The target is HisA1 from Ruegeria sp., or 1-(5-phosphoribosyl)-5-[(5-phosphoribosylamino)methylideneamino] imidazole-4-carboxamide isomerase 1, an enzyme of histidine biosynthesis. The site considered here consists mainly of loops and helices near its N-terminus, and the binder is a 119-residue nanobody.

Target sequence: MMIYPTMELLDGRCVTLDKGNLDAPMIWHVDPVETAKGFAEAGAEWMHLTDFNALQGDSSNQDLVEELIRTAGLPIQLGGGIRSREQAEFWIEKGVGRVVIGTMAAYDPAAVAELAKYYPDQVVLAVDVWQGQVMTEGWRKSGAWTPEAFVKAFGNAPFAGILVTDIDSDMSDLDAQLGLISGLAEQAHSPVIASGVVRSKDDISRLKYLPNISGALVGRALFNKTITLEEAMETAQPNPEPVAEFL

Starting nanobody: EVQLVESGGGLVQPGGSLTLSCAASGFTVSSNYLAWYRQAPGKKRELVAGITNAGSTTLRDSVRGRFTISRDNAKNSVYLQMNSLRAEDTAVYYCVTWTKEGEMTFDYWGQGTLVTVSS

This is the structural model for those sequences.
């Protein structure tokens, strides 16, 4: 299972948001470029990057995101404010590894399915869930889709992944989060990437045994040092084949 | 003690220029993220420009091409060059940084400097 060290930007700073609350971000006192280079040095194969300014239609981070693409030393999966084919192509031409698309997919599924066919392995479908509904516009608007109907609407479109986030769940609801992700993974024709569920290495251990789960985002737990990136990647490695031992 | 002192605000005509300065003490400007925020009457504070400790910059889209953030490590200062000023740039401008004390992050704001763009 792949670990995606996850960076979230607001106003040029690494942040974590509680349920998408932009008015009270948790700010990490780290440099974004140096942090991303650290992900590459630790041996991560990918990173996930969310631009919260872009989610609001604000391009304040654009130069920083372009610098991260050029200098981080690993491929980037970029989300935030990608709402047209032209915007997706802009970032692909800048050298981003994958674009993550949620709102556009909810409003025009056919266009996003075509984009995934035109750019194989470069488009990730975002499925952000609040109270059984797919959220759009940076988690600010409930859409007309259930998660199951949304994923089904894309059929066999060749997404690089389907990124599932359950925004509503708390710590006591981890089993519900895993149930949602596992249920969508059974329907999906693309690998599922879990978001918002990794709080410790035990969560990684549970995820890697779920069928059709290709990866997990790890953000807050890295920045608050609950787990190191090396520990996350080690825990995510496939278990060796069972060996019969005589007791 | 962390302190930030802004200067350079004033009254200017549309199309004019100003340079805002932020003198820092209690930390080194090259070791912290610094930003300029502004607040117009009845509006929320909004980012104008930021500079990371590695020197990477961010700029609000409405000021891109008109404003430039820079720093002078020898003077321990951060600057906002504002060109082609417009009436909508009228606001109180704040210099801000964030520090870590133990496991807590704290924000420090200057007192602000008023920029008025008026005919």
């Amino acid at each position: 299972m792949m670990i995606y060290p996850t960076m979230e930007l607001l106003d040029g700073r690494c942040v974590t948001l509680d349920k998408g609350n932009l008015d009270a971000p948790m700010i990490w006192h780290v440099d974004p470029v140096e942090t991303a280079k650290g992900f590459a040095e630790a041996g991560a194969e990918w990173m996930h990057l969310t631009d919260f300014n872009a989610l609001q239609g604000d391009s304040s981070n654009q130069d920083l995101v372009e610098e991260l693409i050029r200098t981080a030393g690993l491929p980037i999966q970029l989300g935030g404010g990608i709402r047209s084919r032209e915007q997706a192509e802009f970032w692909i031409e800048k050298g981003v590894g994958r674009v993550v698309i949620g709102t556009m997919a909810a409003y025009d599924p056919a266009a996003v399915a075509e984009l995934a066919k035109y750019y194989p392995d470069q488009v990730v479908l975002a499925v952000d869930v609040w109270q059984g509904q797919v959220m759009t516009e940076g988690w600010r608007k409930s859409g007309a889709w259930t998660p199951e109907a949304f994923v089904k609407a894309f059929g066999n479109a060749p997404f690089a992944g389907i990124l599932v986030t359950d925004i509503d769940s708390d710590m006591s609801d981890l089993d519900a989060q895993l149930g949602l992700i596992s249920g969508l993974a059974e329907q999906a024709h693309s690998p599922v990437i879990a978001s918002g569920v990794v709080r410790s290495k035990d969560d990684i251990s549970r995820l890697k045994y779920l069928p059709n789960i290709s990866g997990a985002l790890v953000g807050r737990a890295l920045f608050n040092k609950t787990i190191t990136l090396e520990e996350a990647m080690e825990t995510a490695q496939p278990n060796p084949e069972p060996v019969a031992e005589f007791l | 003690e962390v302190q930030l002192v802004e200067s350079g605000g004033g009254l200017v005509q549309p199309g004019g220029s100003l340079t805002l300065s932020c003198a820092a003490s209690g930390f080194t400007v090259s070791s912290n993220y610094l930003a300029w925020y502004r607040q117009a009457p009845g509006k929320k504070r909004e980012l104008v420009a930021g500079i990371t400790n590695a020197g990477s910059t961010t700029l609000r889209d409405s000021v891109r091409g008109r404003f430039t953030i820079s720093r002078d490590n020898a003077k321990n200062s951060v600057y906002l060059q504002m060109n082609s000023l417009r009436a909508e740039d009228t606001a109180v401008y704040y210099c801000v940084t964030w520090t870590k004390e133990g496991e807590m992050t704290f924000d420090y704001w200057g007192q602000g400097t008023l920029v008025t763009v008026s005919s």

Both chains are numbered sequentially, without an antibody numbering scheme. All structures and changes in binding are computational predictions, untested by experiment.

In the starting complex, the nanobody's CDR3 lies against target R13, I27 and H29, while CDR2 meets target D31, S60, L64 and E67. Binder Y33, Y37 and L47 gather around target D11. Each candidate is made from, and compared with, the best design so far, called the incumbent.

The first mutation, T105F in CDR3, appears to impair predicted binding severely. The threonine forms a hydrogen bond to the backbone of target I27, whereas the phenylalanine variant cannot be placed reliably on the target. A bulky ring with no hydroxyl is probably ill suited to a position so close to the target's main chain. T105 is retained.

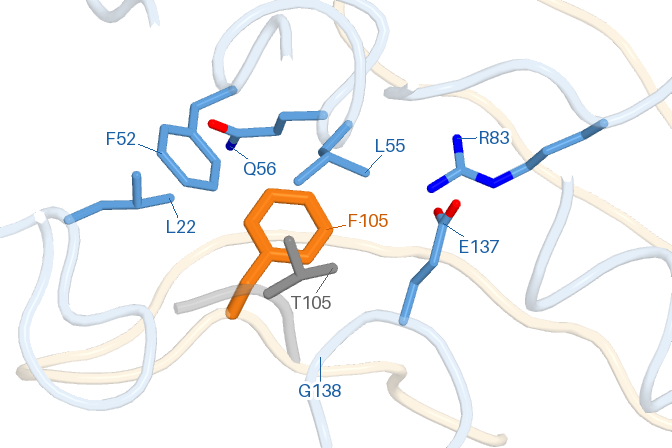
T105F, with the previous binder superposed on the new pose, showing the old side chain in gray, the new in orange, and target residues including L22, F52 and L55 in blue. In every panel, a dashed line is a polar contact in that particular model; the text goes by what most predictions agree on, which may be fewer bonds.

The CDR3 variant carrying T99H and K100T is set against the incumbent, and its computed binding is inferior. T99 only grazes target H29, and histidine there finds no lasting partner; at position 100, threonine rests against H29 as lysine does. These small differences do not explain the decline or assign it to either mutation, and neither is kept.

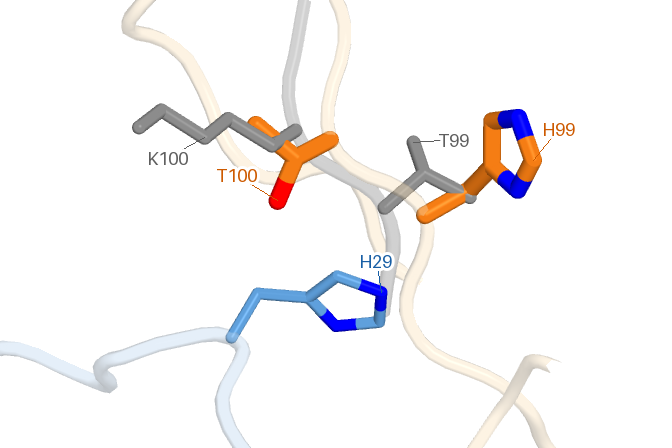
T99H and K100T beside target H29.

With A54G in CDR2 and K100Q in CDR3, predicted binding comes out much stronger. Position 54 keeps its backbone hydrogen bond to target D31. Where lysine merely lies against target H29, glutamine also contacts M26 and W28 and hydrogen-bonds to the H29 backbone. Elsewhere, the backbone of binder S31 bonds to H29, and binder E103 gains contact with target W28 and a salt bridge to R220. The contacts point toward the glutamine, but the two mutations are not separated here. Both pass into the new incumbent.

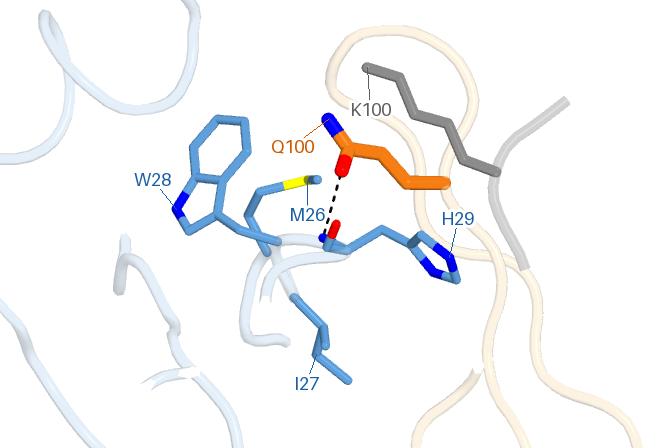
K100Q with target M26, I27, W28 and H29.

Combining the reversion G54A with E103Q in CDR3 appears to weaken modelled binding greatly. In the incumbent, E103 lies against target W28, hydrogen-bonds to N224 and pairs with R220; the candidate has no dependable binding orientation. Neutralizing the carboxylate would remove the salt bridge, while restoring the methyl group could constrain CDR2. Either or both may matter, and the incumbent stands.

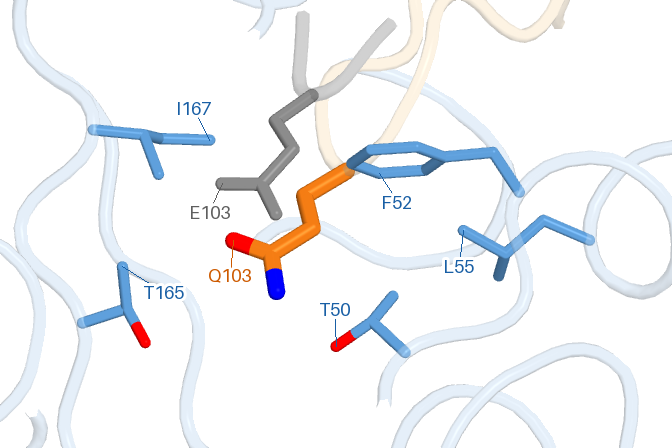
E103Q, with the previous binder superposed on the new pose, near target T50, F52, L55, T165 and I167.

Compared with the incumbent, the Q100I variant is predicted to be far inferior. No trustworthy arrangement of the complex emerges. Isoleucine is branched and nonpolar, and its side chain cannot reproduce glutamine's hydrogen bond to the backbone of target H29. This suggests that hydrophobic contact alone is insufficient here, even beside target M26 and W28. Q100 stays.

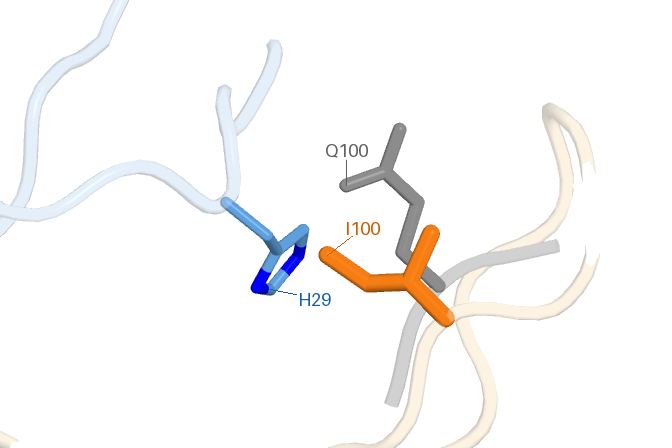
Q100I and target H29, with the previous binder superposed on the new pose.

With W98E in CDR3, computed binding is weaker. Tryptophan covers target R13 and I27, whereas glutamate turns to hydrogen-bond with H29. Binder D107 gains a salt bridge to R13, but binder S31, Y33 and Q100 lose contacts with target H29, G12 and M26, respectively. The new polar interactions apparently do not replace a broad aromatic face, and the candidate is set aside.

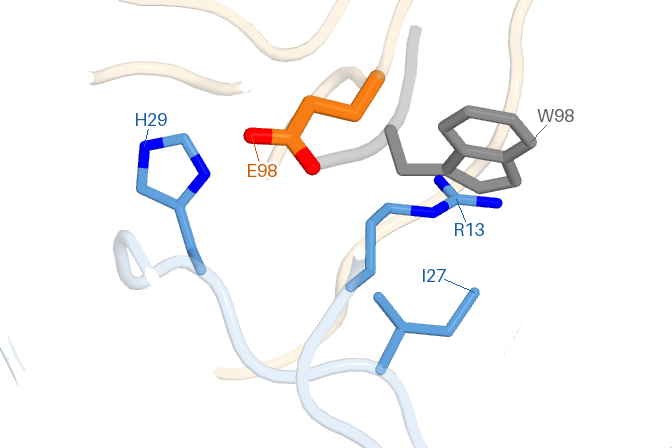
W98E among target R13, I27 and H29.

W98Y, at the same position, appears to improve predicted binding. Tyrosine preserves the packing against target R13 and I27 and adds a hydrogen bond to R13, while binder T58 gains contact with target S60. Taken with the glutamate result, this suggests that a polar group helps here when the aromatic ring is retained. Y98 is carried forward.

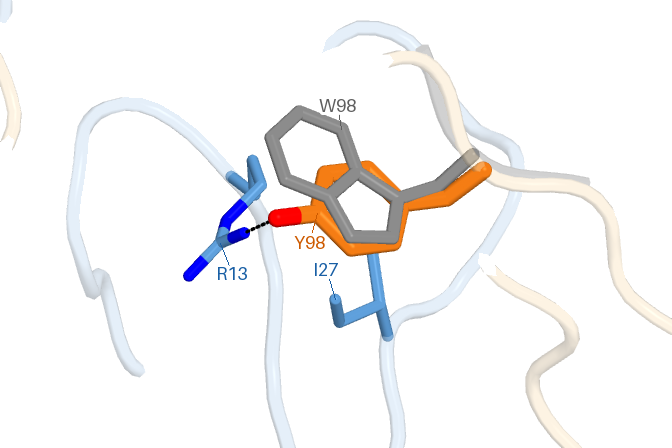
W98Y with target R13 and I27.

The CDR2 variant T52R is set against this incumbent, and its modelled binding is markedly inferior. Threonine hydrogen-bonds to target D31 and touches P32. Arginine still touches P32 but gives up D31, reaching instead to target L64 and the G12 backbone. Despite some new packing elsewhere, binder S31, G54 and S56 lose their hydrogen bonds to target H29, D31 and E67. The long side chain plausibly displaces its neighbours, and T52 is kept.

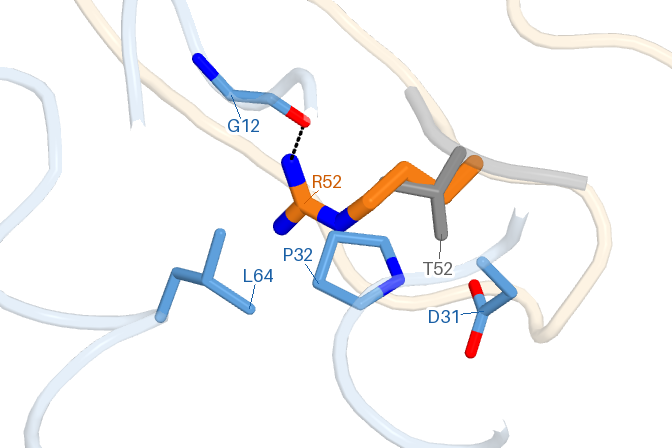
T52R among target G12, D31, P32 and L64.

With S56K, also in CDR2, binding is expected to be much weaker. Serine's hydrogen bond to target E67 becomes a salt bridge, which in isolation looks attractive. However, binder S31, T58 and Q100 lose contacts with target H29, L64 and M26. New hydrogen bonds form to target S59 and S60, but binder D61 approaches the like-charged target D58. Accommodating lysine may therefore shift the interface at a cost that exceeds the gain. The incumbent is unchanged.

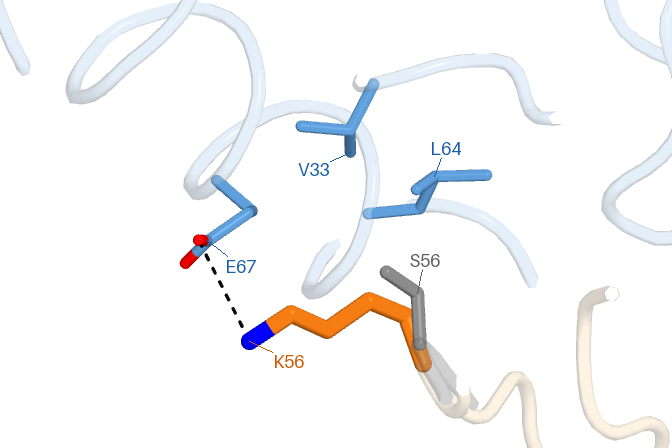
S56K near target V33, L64 and E67.

T52L and E103D together appear to impair computed binding sharply, and the complex no longer adopts a well-defined geometry. Leucine lacks the hydroxyl that threonine offers target D31. Aspartate keeps the charge at binder position 103 but may be too short to reach target R220 and N224. The two effects cannot be disentangled, and both mutations are dropped.

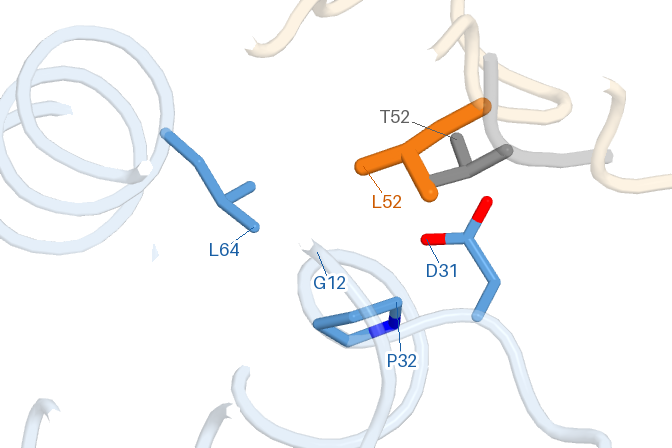
T52L with target G12, D31, P32 and L64.

The candidate bearing N53Q in CDR2 and M104K in CDR3 is predicted to be superior to the incumbent. Glutamine maintains asparagine's contact with target D31 and, being one methylene longer, adds a hydrogen bond to the V30 backbone. Position 104 only brushes target M26, whether as methionine or lysine. The added bond is a plausible explanation, although neither mutation is tested alone. Both are adopted.

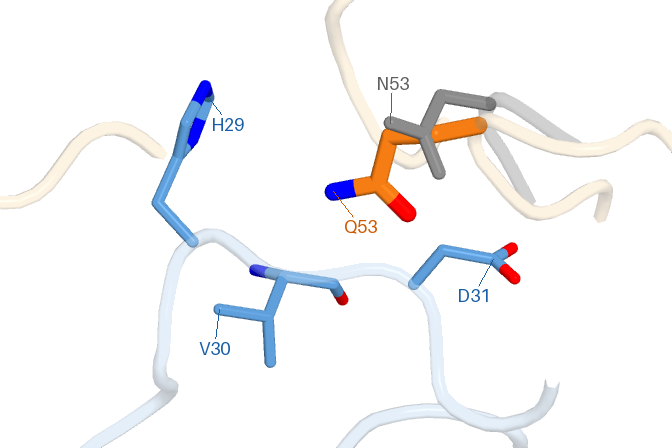
N53Q alongside target H29, V30 and D31.

With S56N and K104I, modelled binding comes out about equal to the incumbent's. Asparagine exchanges the hydrogen bond to target E67 for contact with L64, and isoleucine makes no persistent contact. Binder Q100 loses target M26, while binder Y33, Y37 and L59 gain interactions with target D11, R13 and S60. The E67 bond thus seems replaceable, so its loss alone is unlikely to explain the S56K result. The incumbent remains.

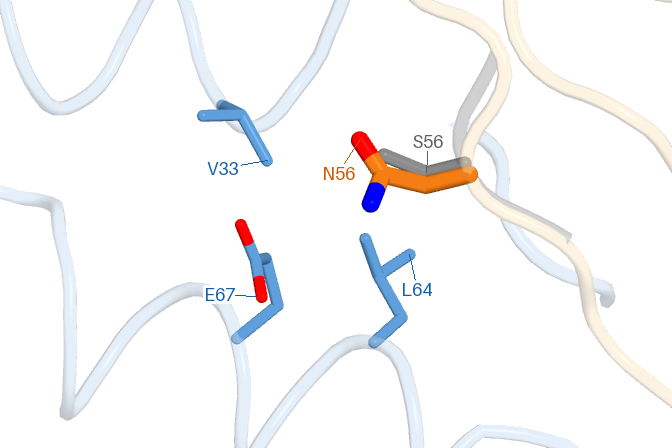
S56N near target V33, L64 and E67.

Q100N appears to have essentially no effect on predicted binding. The shorter amide no longer reaches target M26, but it still lies against W28 and H29 and bonds to the H29 backbone. Binder E103 picks up M26, and binder N32 gains a hydrogen bond to H29. Given the lysine, threonine and isoleucine variants, the amide seems more important than its exact reach. Q100 is retained.

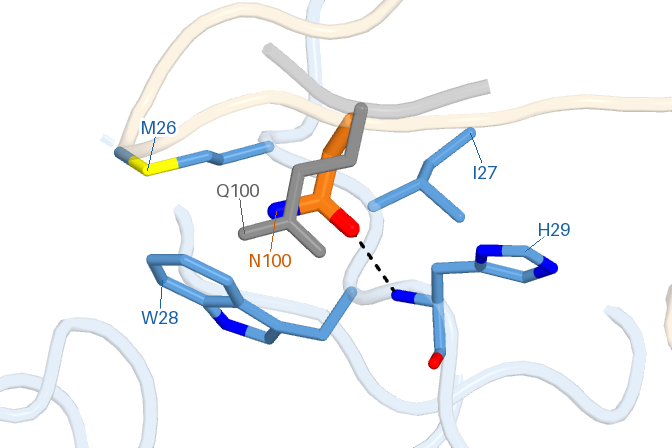
Q100N with target M26, I27, W28 and H29.

Set against the incumbent, the Q53H variant has inferior computed binding. Histidine lies along target H29, V30 and D31 but forfeits the hydrogen bond to the V30 backbone. Further away, bonds form to target S59 and S60, while binder D61 moves close to the acidic target D58. Since asparagine also lacks the V30 bond, glutamine's reach and flexibility probably suit this position. The mutation is not kept.

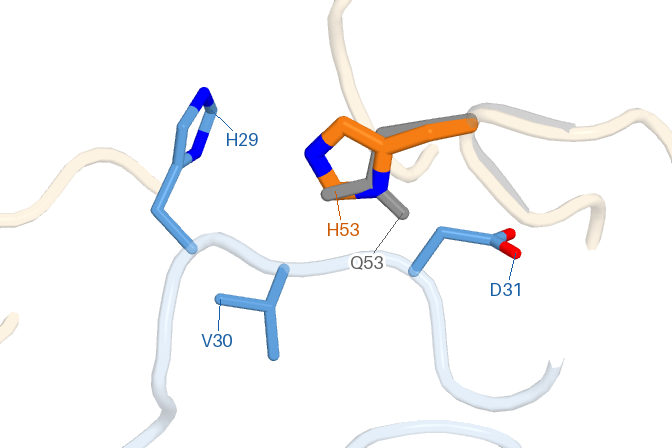
Q53H alongside target H29, V30 and D31.

The best design overall therefore carries N53Q, A54G, W98Y, K100Q and M104K. It is predicted to bind far better than the starting nanobody, and its interface is modelled with confidence.

Final nanobody: EVQLVESGGGLVQPGGSLTLSCAASGFTVSSNYLAWYRQAPGKKRELVAGITQGGSTTLRDSVRGRFTISRDNAKNSVYLQMNSLRAEDTAVYYCVTYTQEGEKTFDYWGQGTLVTVSS

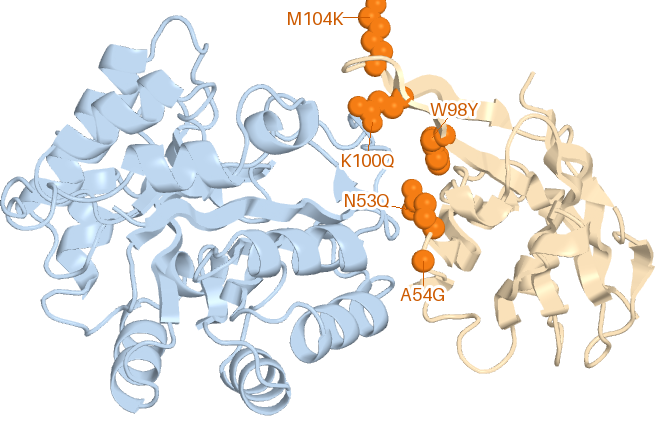
The final complex, with the target in pale blue, the binder in pale orange and the side chains that differ from the start as orange spheres.

Against this target, the predictions favor a binder that hydrogen-bonds along the loop from I27 to D31, especially to its backbone. In CDR3, this means threonine at 105 and an amide at 100, with tyrosine at 98 to cover target R13 and I27. Glutamate at 103, facing target R220 and N224, also seems worth preserving, although it is only ever changed alongside another residue. In CDR2, the preference is for a small hydroxyl-bearing residue at 52, glutamine at 53 and possibly glycine at 54. Binder positions 56 and 104 appear to allow some variation, while Y33, Y37 and L47 surround target D11 but remain untested.

The predictions disfavor bulky replacements at binder positions 52 and 105, lysine at 56, a nonpolar branched residue at 100 and loss of the ring at 98. An acidic neighbour on the target is not sufficient reason to introduce a long basic side chain: the favored designs add hydrogen bonds while leaving the surrounding contacts in place.